An alanine on a helix, with a proline right after it, marks the site on this target, an ASCH domain-containing protein from the Terrabacteria group. The binder is a nanobody, and numbering runs sequentially along each chain.

Target: MAEAVILFKPCHVAPILARAKTQTRRLHVPFRWRVGAVHGCFTDMRRGARPFARVRILRRWSEPLGAISEADARAEGYGSREDYLRAFEEINRKAGAVDLGREVSCYEFELVEEG

Starting nanobody: QVQLVESGGGSVQAGGSLRLSCAASGYTSSIKIMGWFRQAPGKEREGVAALYIEVGIAYYADSVKGRFTVSLDNAKNTVYLQMNSLKPEDTALYYCAALDAYVIGPFYASNYQYWGQGTQVTVSA

Folding the sequences together gives this model.
């Protein structure tokens, strides 16, 4: 059985590789990724695509989208809560209306070195 | 306390090339992202290219992708913008900018803390 992949926007690649982005929030319910699991990170699902990184899930939790702190927004790779929430809404617009009370699945992760 | 000085601007005919330089001085060890922006007369400033220093990853605006390349000379604390296959639409005042944090959105000018004075690039048909 193939491991689930994690899709990221191209703009997330450099911050992840720089270890500046260490969290991601997703609309999926229930949790899709387990603590301790390693996943390949991709920017597209084209045939033959290769992951730009591999990450291990360190912890997971759920919270309302609007509960994100300034520190967590920086862990998402953004300079502020406001910047993060604007970007989240843009990225997830196809999922329908997203309000601050919507529960999201939160993951903290670390890069896994190849080998 | 970072100072940025651009150079290398000038006039060229369409199809030509120019290389812009951005020399950084001061507390340059804090710089995480170097960006290039441009502003044509009557238009808003727009992001052109950005380089995430530590990881060496660059991002480009769609309008310049494949024609422009950003690079870094660590020894000289200088970032270059190589501009090939220049078009009249590339005519603008080009600015170098620096940001002391890793953030998503390298083309949002409001994220950048340090700016150069700009160097003019003019491309004639």
């Amino acid at each position: 059985m193939a491991e689930a992949v994690i899709l990221f926007k191209p703009c997330h690649v450099a911050p992840i590789l720089a270890r500046a982005k260490t969290q991601t929030r997703r609309l999926h319910v229930p949790f899709r990724w387990r603590v301790g699991a390693v996943h390949g990170c991709f920017t597209d699902m084209r045939r033959g695509a290769r992951p730009f990184a591999r990450v291990r899930i360190l912890r997971r939790w759920s919270e309302p989208l609007g509960a994100i702190s300034e520190a967590d927004a920086r862990a998402e790779g953004y300079g502020s809560r406001e910047d993060y929430l604007r970007a989240f809404e843009e990225i997830n617009r196809k999922a329908g209306a997203v309000d601050l009370g919507r529960e999201v699945s939160c993951y903290e992760f670390e890069l896994v070195e190849e080998g | 306390q970072v100072q940025l000085v651009e150079s290398g601007g000038g006039s060229v005919q369409a199809g030509g090339s120019l290389r812009l330089s951005c020399a950084a001085s001061g507390y340059t060890s804090s710089i995480k992202i170097m960006g290039w922006f441009r502003q044509a007369p009557g238009k808003e400033r727009e992001g052109v290219a950005a380089l995430y220093i530590e990881v060496g990853i660059a991002y480009y605006a769609d309008s310049v992708k494949g024609r422009f390349t950003v690079s870094l000379d660590n020894a000289k604390n200088t970032v270059y913008l190589q501009m090939n296959s220049l078009k009249p639409e590339d005519t603008a005042l080009y600015y170098c900018a620096a940001l002391d944090a890793y953030v998503i959105g390298p083309f949002y000018a409001s994220n950048y803390q340090y700016w150069g004075q700009g160097t003019q690039v003019t491309v004639s048909a």

The nanobody's CDR2 gathers around that alanine, Ala14, while CDR3 spans the same helix and the target loop bearing Gly77 and Tyr78. All structures and binding changes here come from computation, not observation. Each design is built from and compared with the current lead, initially the starting nanobody, and its mutations are kept only if it takes over.

V103I with I104E, in CDR3, is predicted to diminish binding greatly. Val103 only grazes the target, but Ile104 rests against target Cys11, His12, Pro15, Gly77 and Tyr78 and forms a backbone hydrogen bond with Gly77. No reliable pose emerges, perhaps because a charge is costly in that sheltered spot.

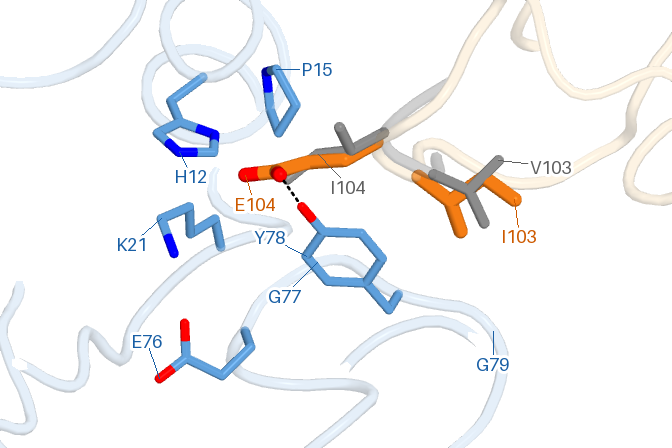
I104E and V103I near target His12, Pro15, Gly77 and Tyr78, with old side chains gray, new ones orange and target residues blue. These views use one predicted model apiece and draw its polar contacts as dashes; the discussion ignores those that don't recur across predictions.

For Y59W in CDR2 with Y102M in CDR3, the predicted effect is strongly negative. Tyr59 hydrogen-bonds to the target backbone at Pro10 and Ala14, and Tyr102 lies on Ala18 and Ala20. The new pose is uncertain, though the missing Tyr59 hydroxyl is a plausible culprit.

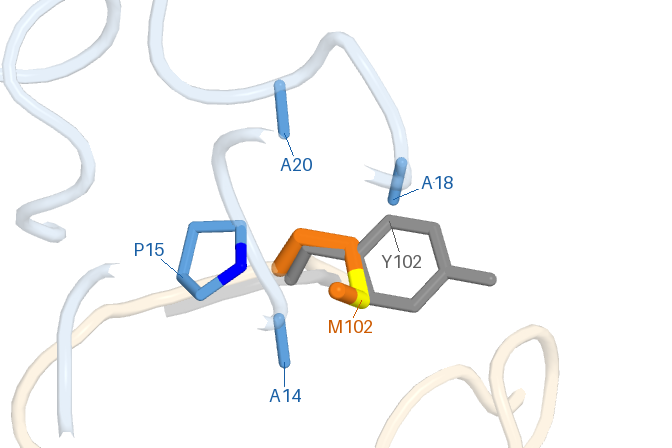
Y102M beside target Pro15, Ala18 and Ala20.

Y52F and V55K, both in CDR2, leave predicted binding much reduced. Tyr52 covers target Ala14 and Pro15, while Val55 meets Ala14, Leu17 and Ala18. Lysine may suit this nonpolar surface poorly, but the variant cannot be placed with confidence.

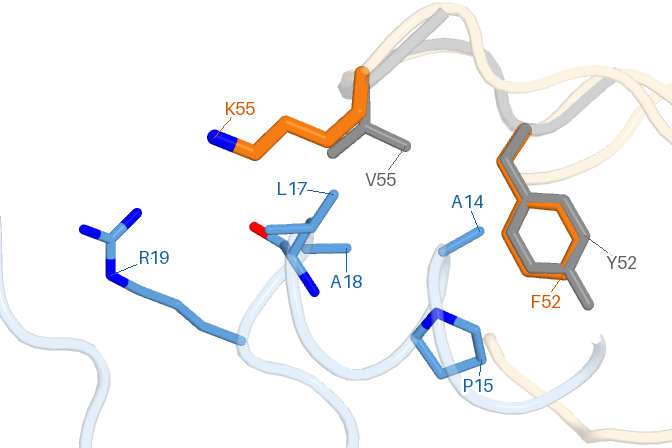
V55K and Y52F, laid onto the earlier pose, near target Ala14, Pro15, Leu17 and Ala18.

Pairing Y52W with Y59F is predicted to diminish binding sharply. Tryptophan adds bulk over the target helix, and phenylalanine lacks the hydroxyl with which Tyr59 can bond to its backbone. Either could matter, and no dependable pose separates them.

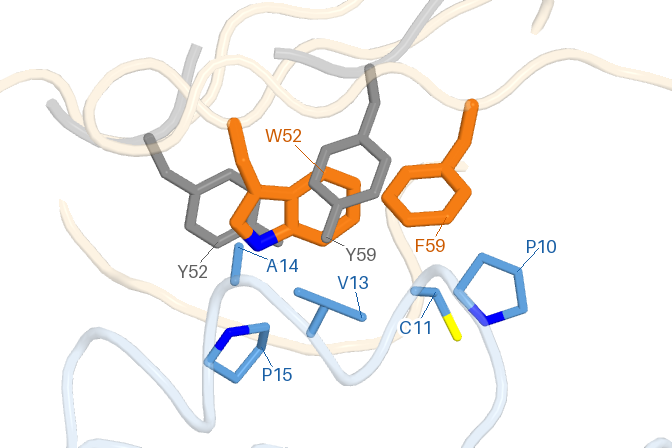
Y59F and Y52W around target Pro10, Cys11, Ala14 and Pro15.

With V103A and I104W, predicted binding is reduced. The placement is doubtful, but an indole may be too large for the space Ile104 occupies between target Pro15 and Tyr78.

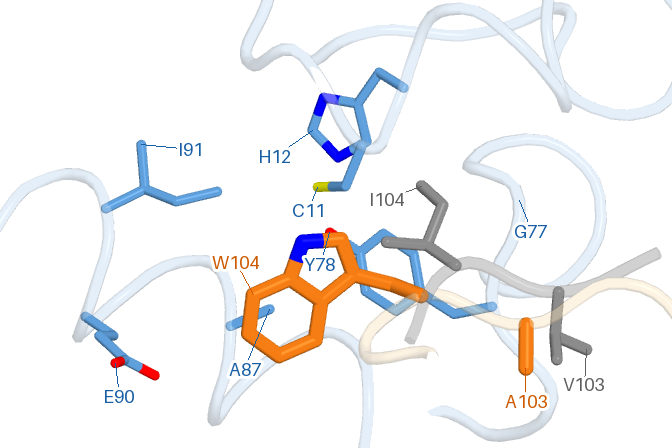
I104W and V103A near target Cys11, His12, Gly77 and Tyr78.

I104V alone is predicted to boost binding greatly. Valine touches the same target residues as isoleucine and keeps the backbone bond to Gly77, so the contacts do not explain the gain. Being one carbon smaller may let the loop seat more comfortably. This design becomes the current lead.

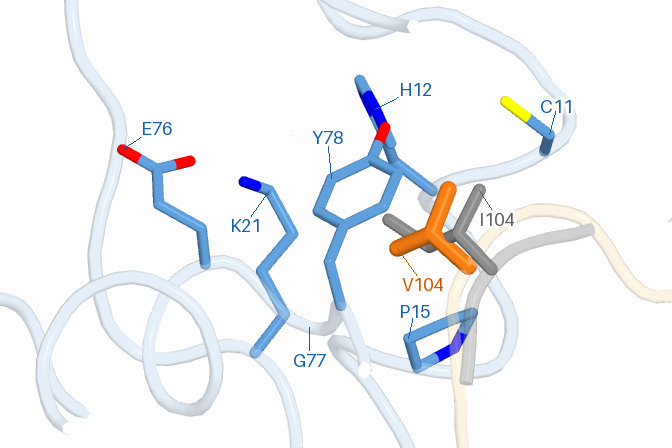
I104V among target Cys11, His12, Pro15, Gly77 and Tyr78.

The predicted effect of Y102F with Q113N, both in CDR3, is negative. In the current lead Tyr102 rests on target Ala18, and phenylalanine reaches Ala20 as well. Neither residue at 113 contacts the target consistently, leaving the decline unexplained.

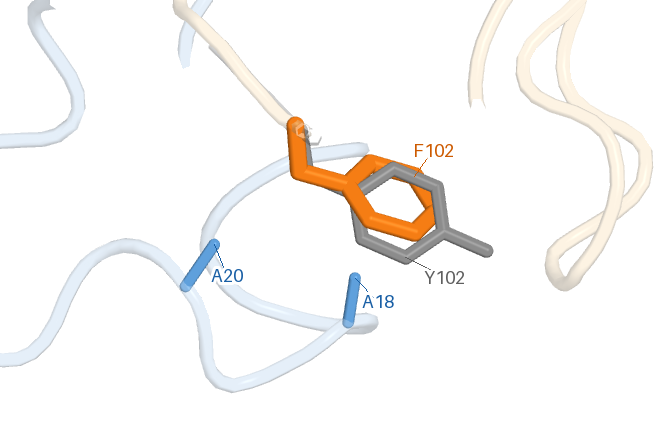
Y102F beside target Ala18 and Ala20.

G105P, in CDR3, is predicted to diminish binding severely. Gly105 only brushes target Cys11, and the variant has no trustworthy pose. Proline's rigid ring may distort the backbone next to Val104 and its bond to Gly77.

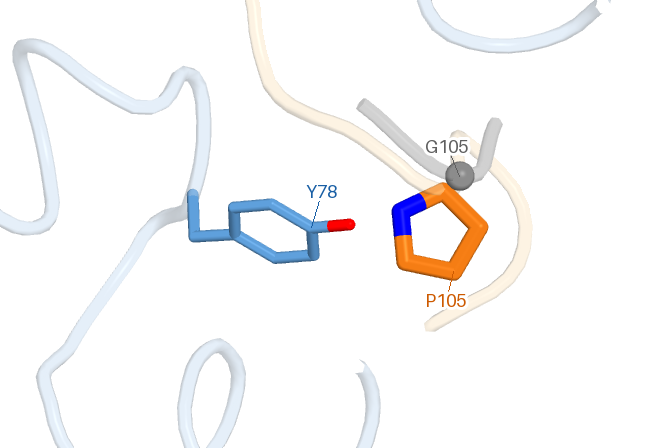
G105P near target Tyr78.

Predicted binding is greatly reduced by V55F. Phenylalanine adds target Ala14 to valine's contacts with Leu17 and Ala18. Elsewhere, binder Ile57 gains target Val13, Tyr108 gains Tyr78, and Asn111 hydrogen-bonds to Asp83. However, Tyr59 loses its packing and hydrogen bond at Ala14, and Val104 leaves Cys11. The ring seems to shift the nanobody, trading central contacts for less useful ones.

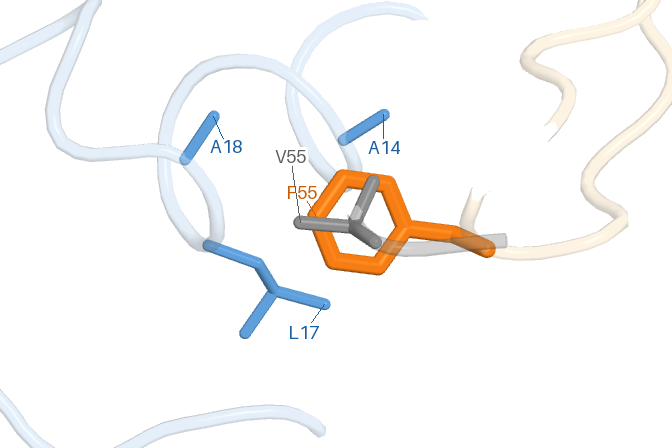
V55F against target Ala14, Leu17 and Ala18.

Y59W combined with Y108R in CDR3 has a strongly negative predicted effect. Trp59 still touches target Pro10 and Cys11, but gives up Ala14 and the backbone hydrogen bonds. Position 108 exchanges a hydrogen bond to target Glu90 for a salt bridge with Asp83, close to the like-charged Arg86. The losses at 59 look the likelier cause.

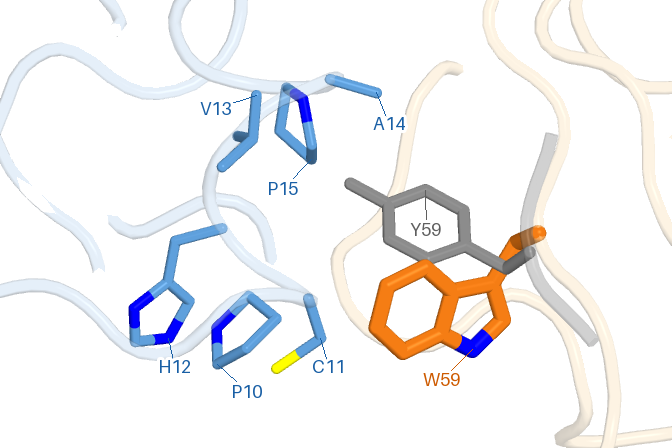
Y59W beside target Pro10, Cys11 and Ala14.

Y52L with V103H is predicted to diminish binding heavily. Leucine removes the flat ring over target Ala14 and Pro15, and histidine adds a polar ring where Val103 skims Pro15, Gly77 and Gly79. Without a credible pose, neither can be singled out.

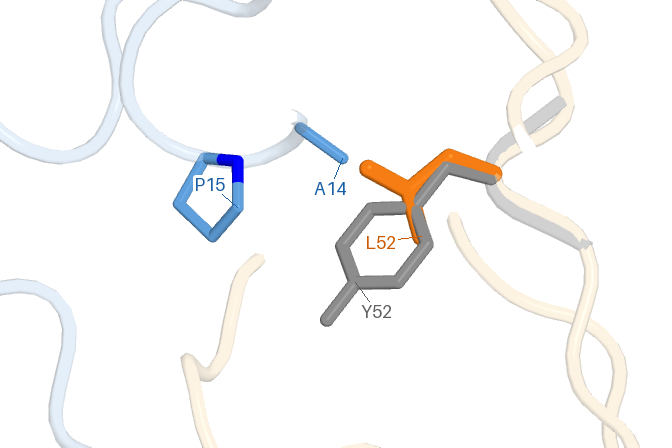
Y52L, laid onto the earlier pose, near target Ala14 and Pro15.

With A101R and Y108R, both in CDR3, predicted binding is improved. Ala101 has no lasting contact, and Arg101 just reaches target Gly79. Arg108 again gives up the Glu90 bond, here both leaning on Asp83 and forming a salt bridge with it, despite nearby Arg86. That pairing may help, although neither mutation is tested alone. Both enter the current lead.

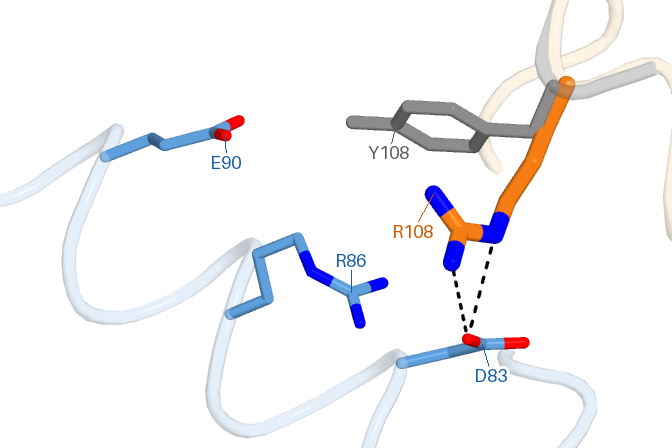
Y108R near target Asp83, Arg86 and Glu90.

Y102R leaves predicted binding far lower. Tyr102 lies on target Ala18, a nonpolar spot with little to offer a charge. This may explain the result, though the new pose is unresolved.

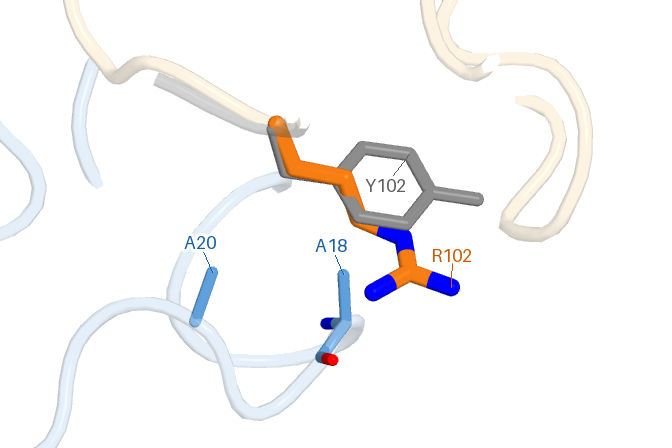
Y102R, laid onto the earlier pose, near target Ala18 and Ala20.

For V55G with I57V in CDR2, the predicted effect is strongly negative. Glycine removes the side chain covering target Leu17 and Ala18, and valine shortens the one on Ala14. No convincing pose is found, possibly because too little nonpolar contact survives.

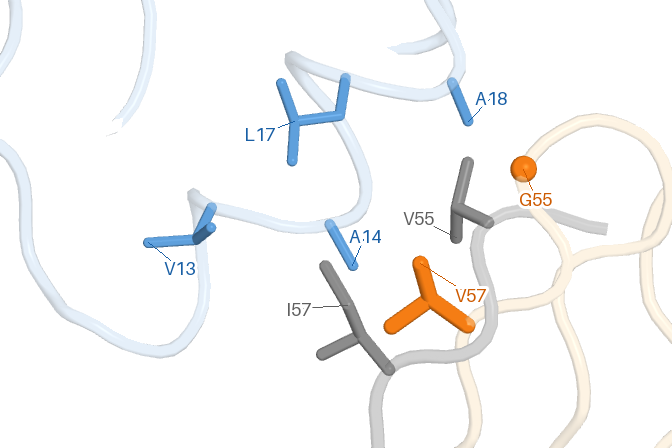
I57V and V55G near target Val13, Ala14, Leu17 and Ala18.

V55I with Y59M is predicted to diminish binding greatly. Isoleucine enlarges the side chain at target Leu17 and Ala18, while methionine cannot reproduce Tyr59's bonds to the Pro10 and Ala14 backbone. The geometry is uncertain, but the result fits the other Tyr59 replacements.

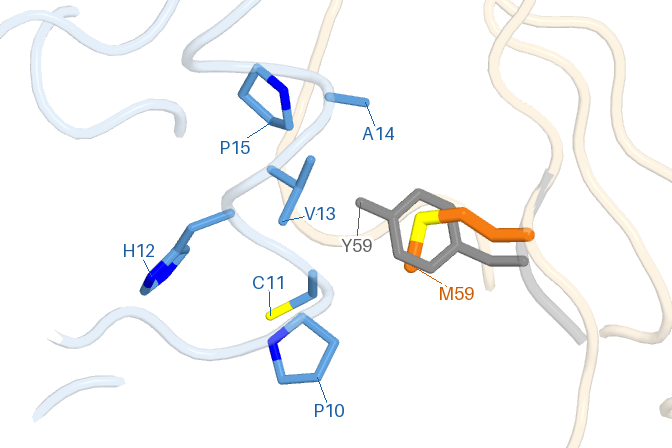
Y59M beside target Pro10, Cys11 and Ala14.

Predicted binding is much reduced with I57L and V104I. Leu57 keeps target Ala14 and adds Val13, and Ile104 makes the same contacts as valine. Nothing visible is lost, but this undoes I104V, so the extra carbon probably contributes.

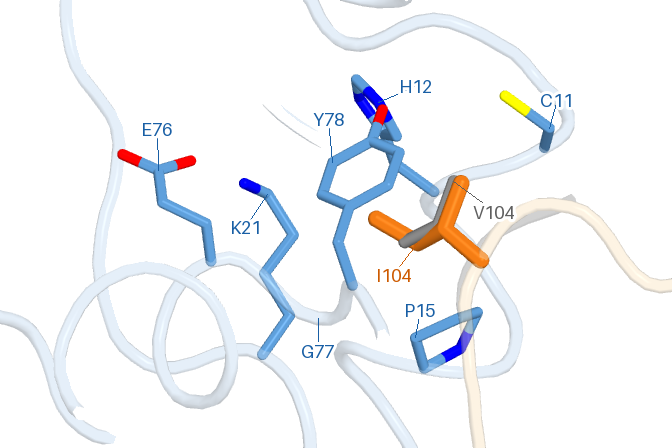
V104I among target Cys11, His12, Pro15, Gly77 and Tyr78.

Y102I with G105E is predicted to boost binding. Position 102 moves from target Ala18 to Pro15 and Ala20, a nonpolar surface suited to isoleucine. Gly105 has no stable contact in the current lead, whereas Glu105 lies against target Tyr78 and forms a salt bridge with Arg86. Val104 loses Cys11, apparently at tolerable cost. Either mutation could supply the gain, and both are kept.

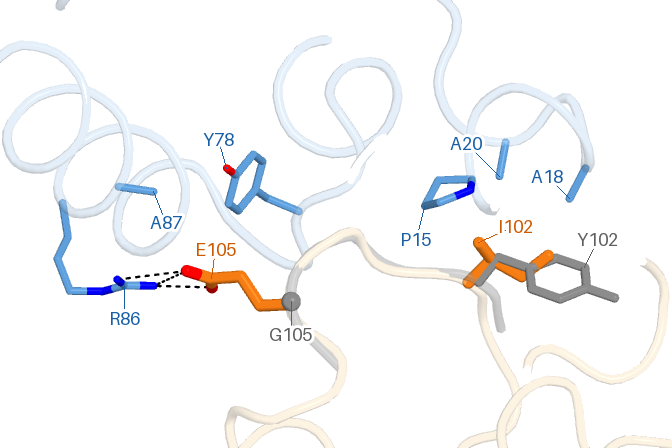
Y102I and G105E near target Pro15, Ala20, Tyr78 and Arg86.

This design is the best overall, carrying A101R, Y102I, I104V, G105E and Y108R. Its modelled interface is confident, and its predicted binding is greatly improved over the start.

Final nanobody: QVQLVESGGGSVQAGGSLRLSCAASGYTSSIKIMGWFRQAPGKEREGVAALYIEVGIAYYADSVKGRFTVSLDNAKNTVYLQMNSLKPEDTALYYCAALDRIVVEPFRASNYQYWGQGTQVTVSA

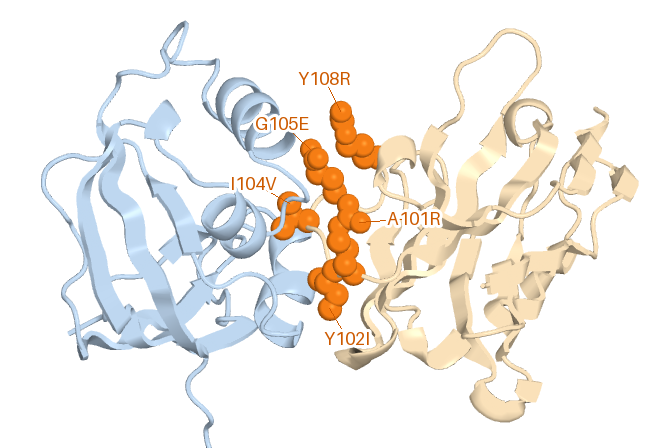
The final complex, with the target pale blue, the binder pale orange and the side chains that differ from the start as orange spheres.

The predictions favor keeping CDR2 as it began: Tyr52 over target Ala14 and Pro15, Val55 and Ile57 as aliphatic cover for the helix, and Tyr59 bonded to the backbone of Pro10 and Ala14. Every design altering these fares worse, although only V55F is tested alone.

In CDR3, the clearest predicted preference is for a small nonpolar valine at 104, nestled among target His12, Pro15 and Tyr78 with its backbone bonded to Gly77. Position 102 accommodates a nonpolar isoleucine. Charges are favored where the target offers partners, Glu105 for Arg86 and Arg108 for Asp83, though each arrives with a second mutation. The predictions argue against phenylalanine at 55, arginine at 102 and proline at 105 and, less directly, against losing Tyr59 or putting a charge or a large ring at 104.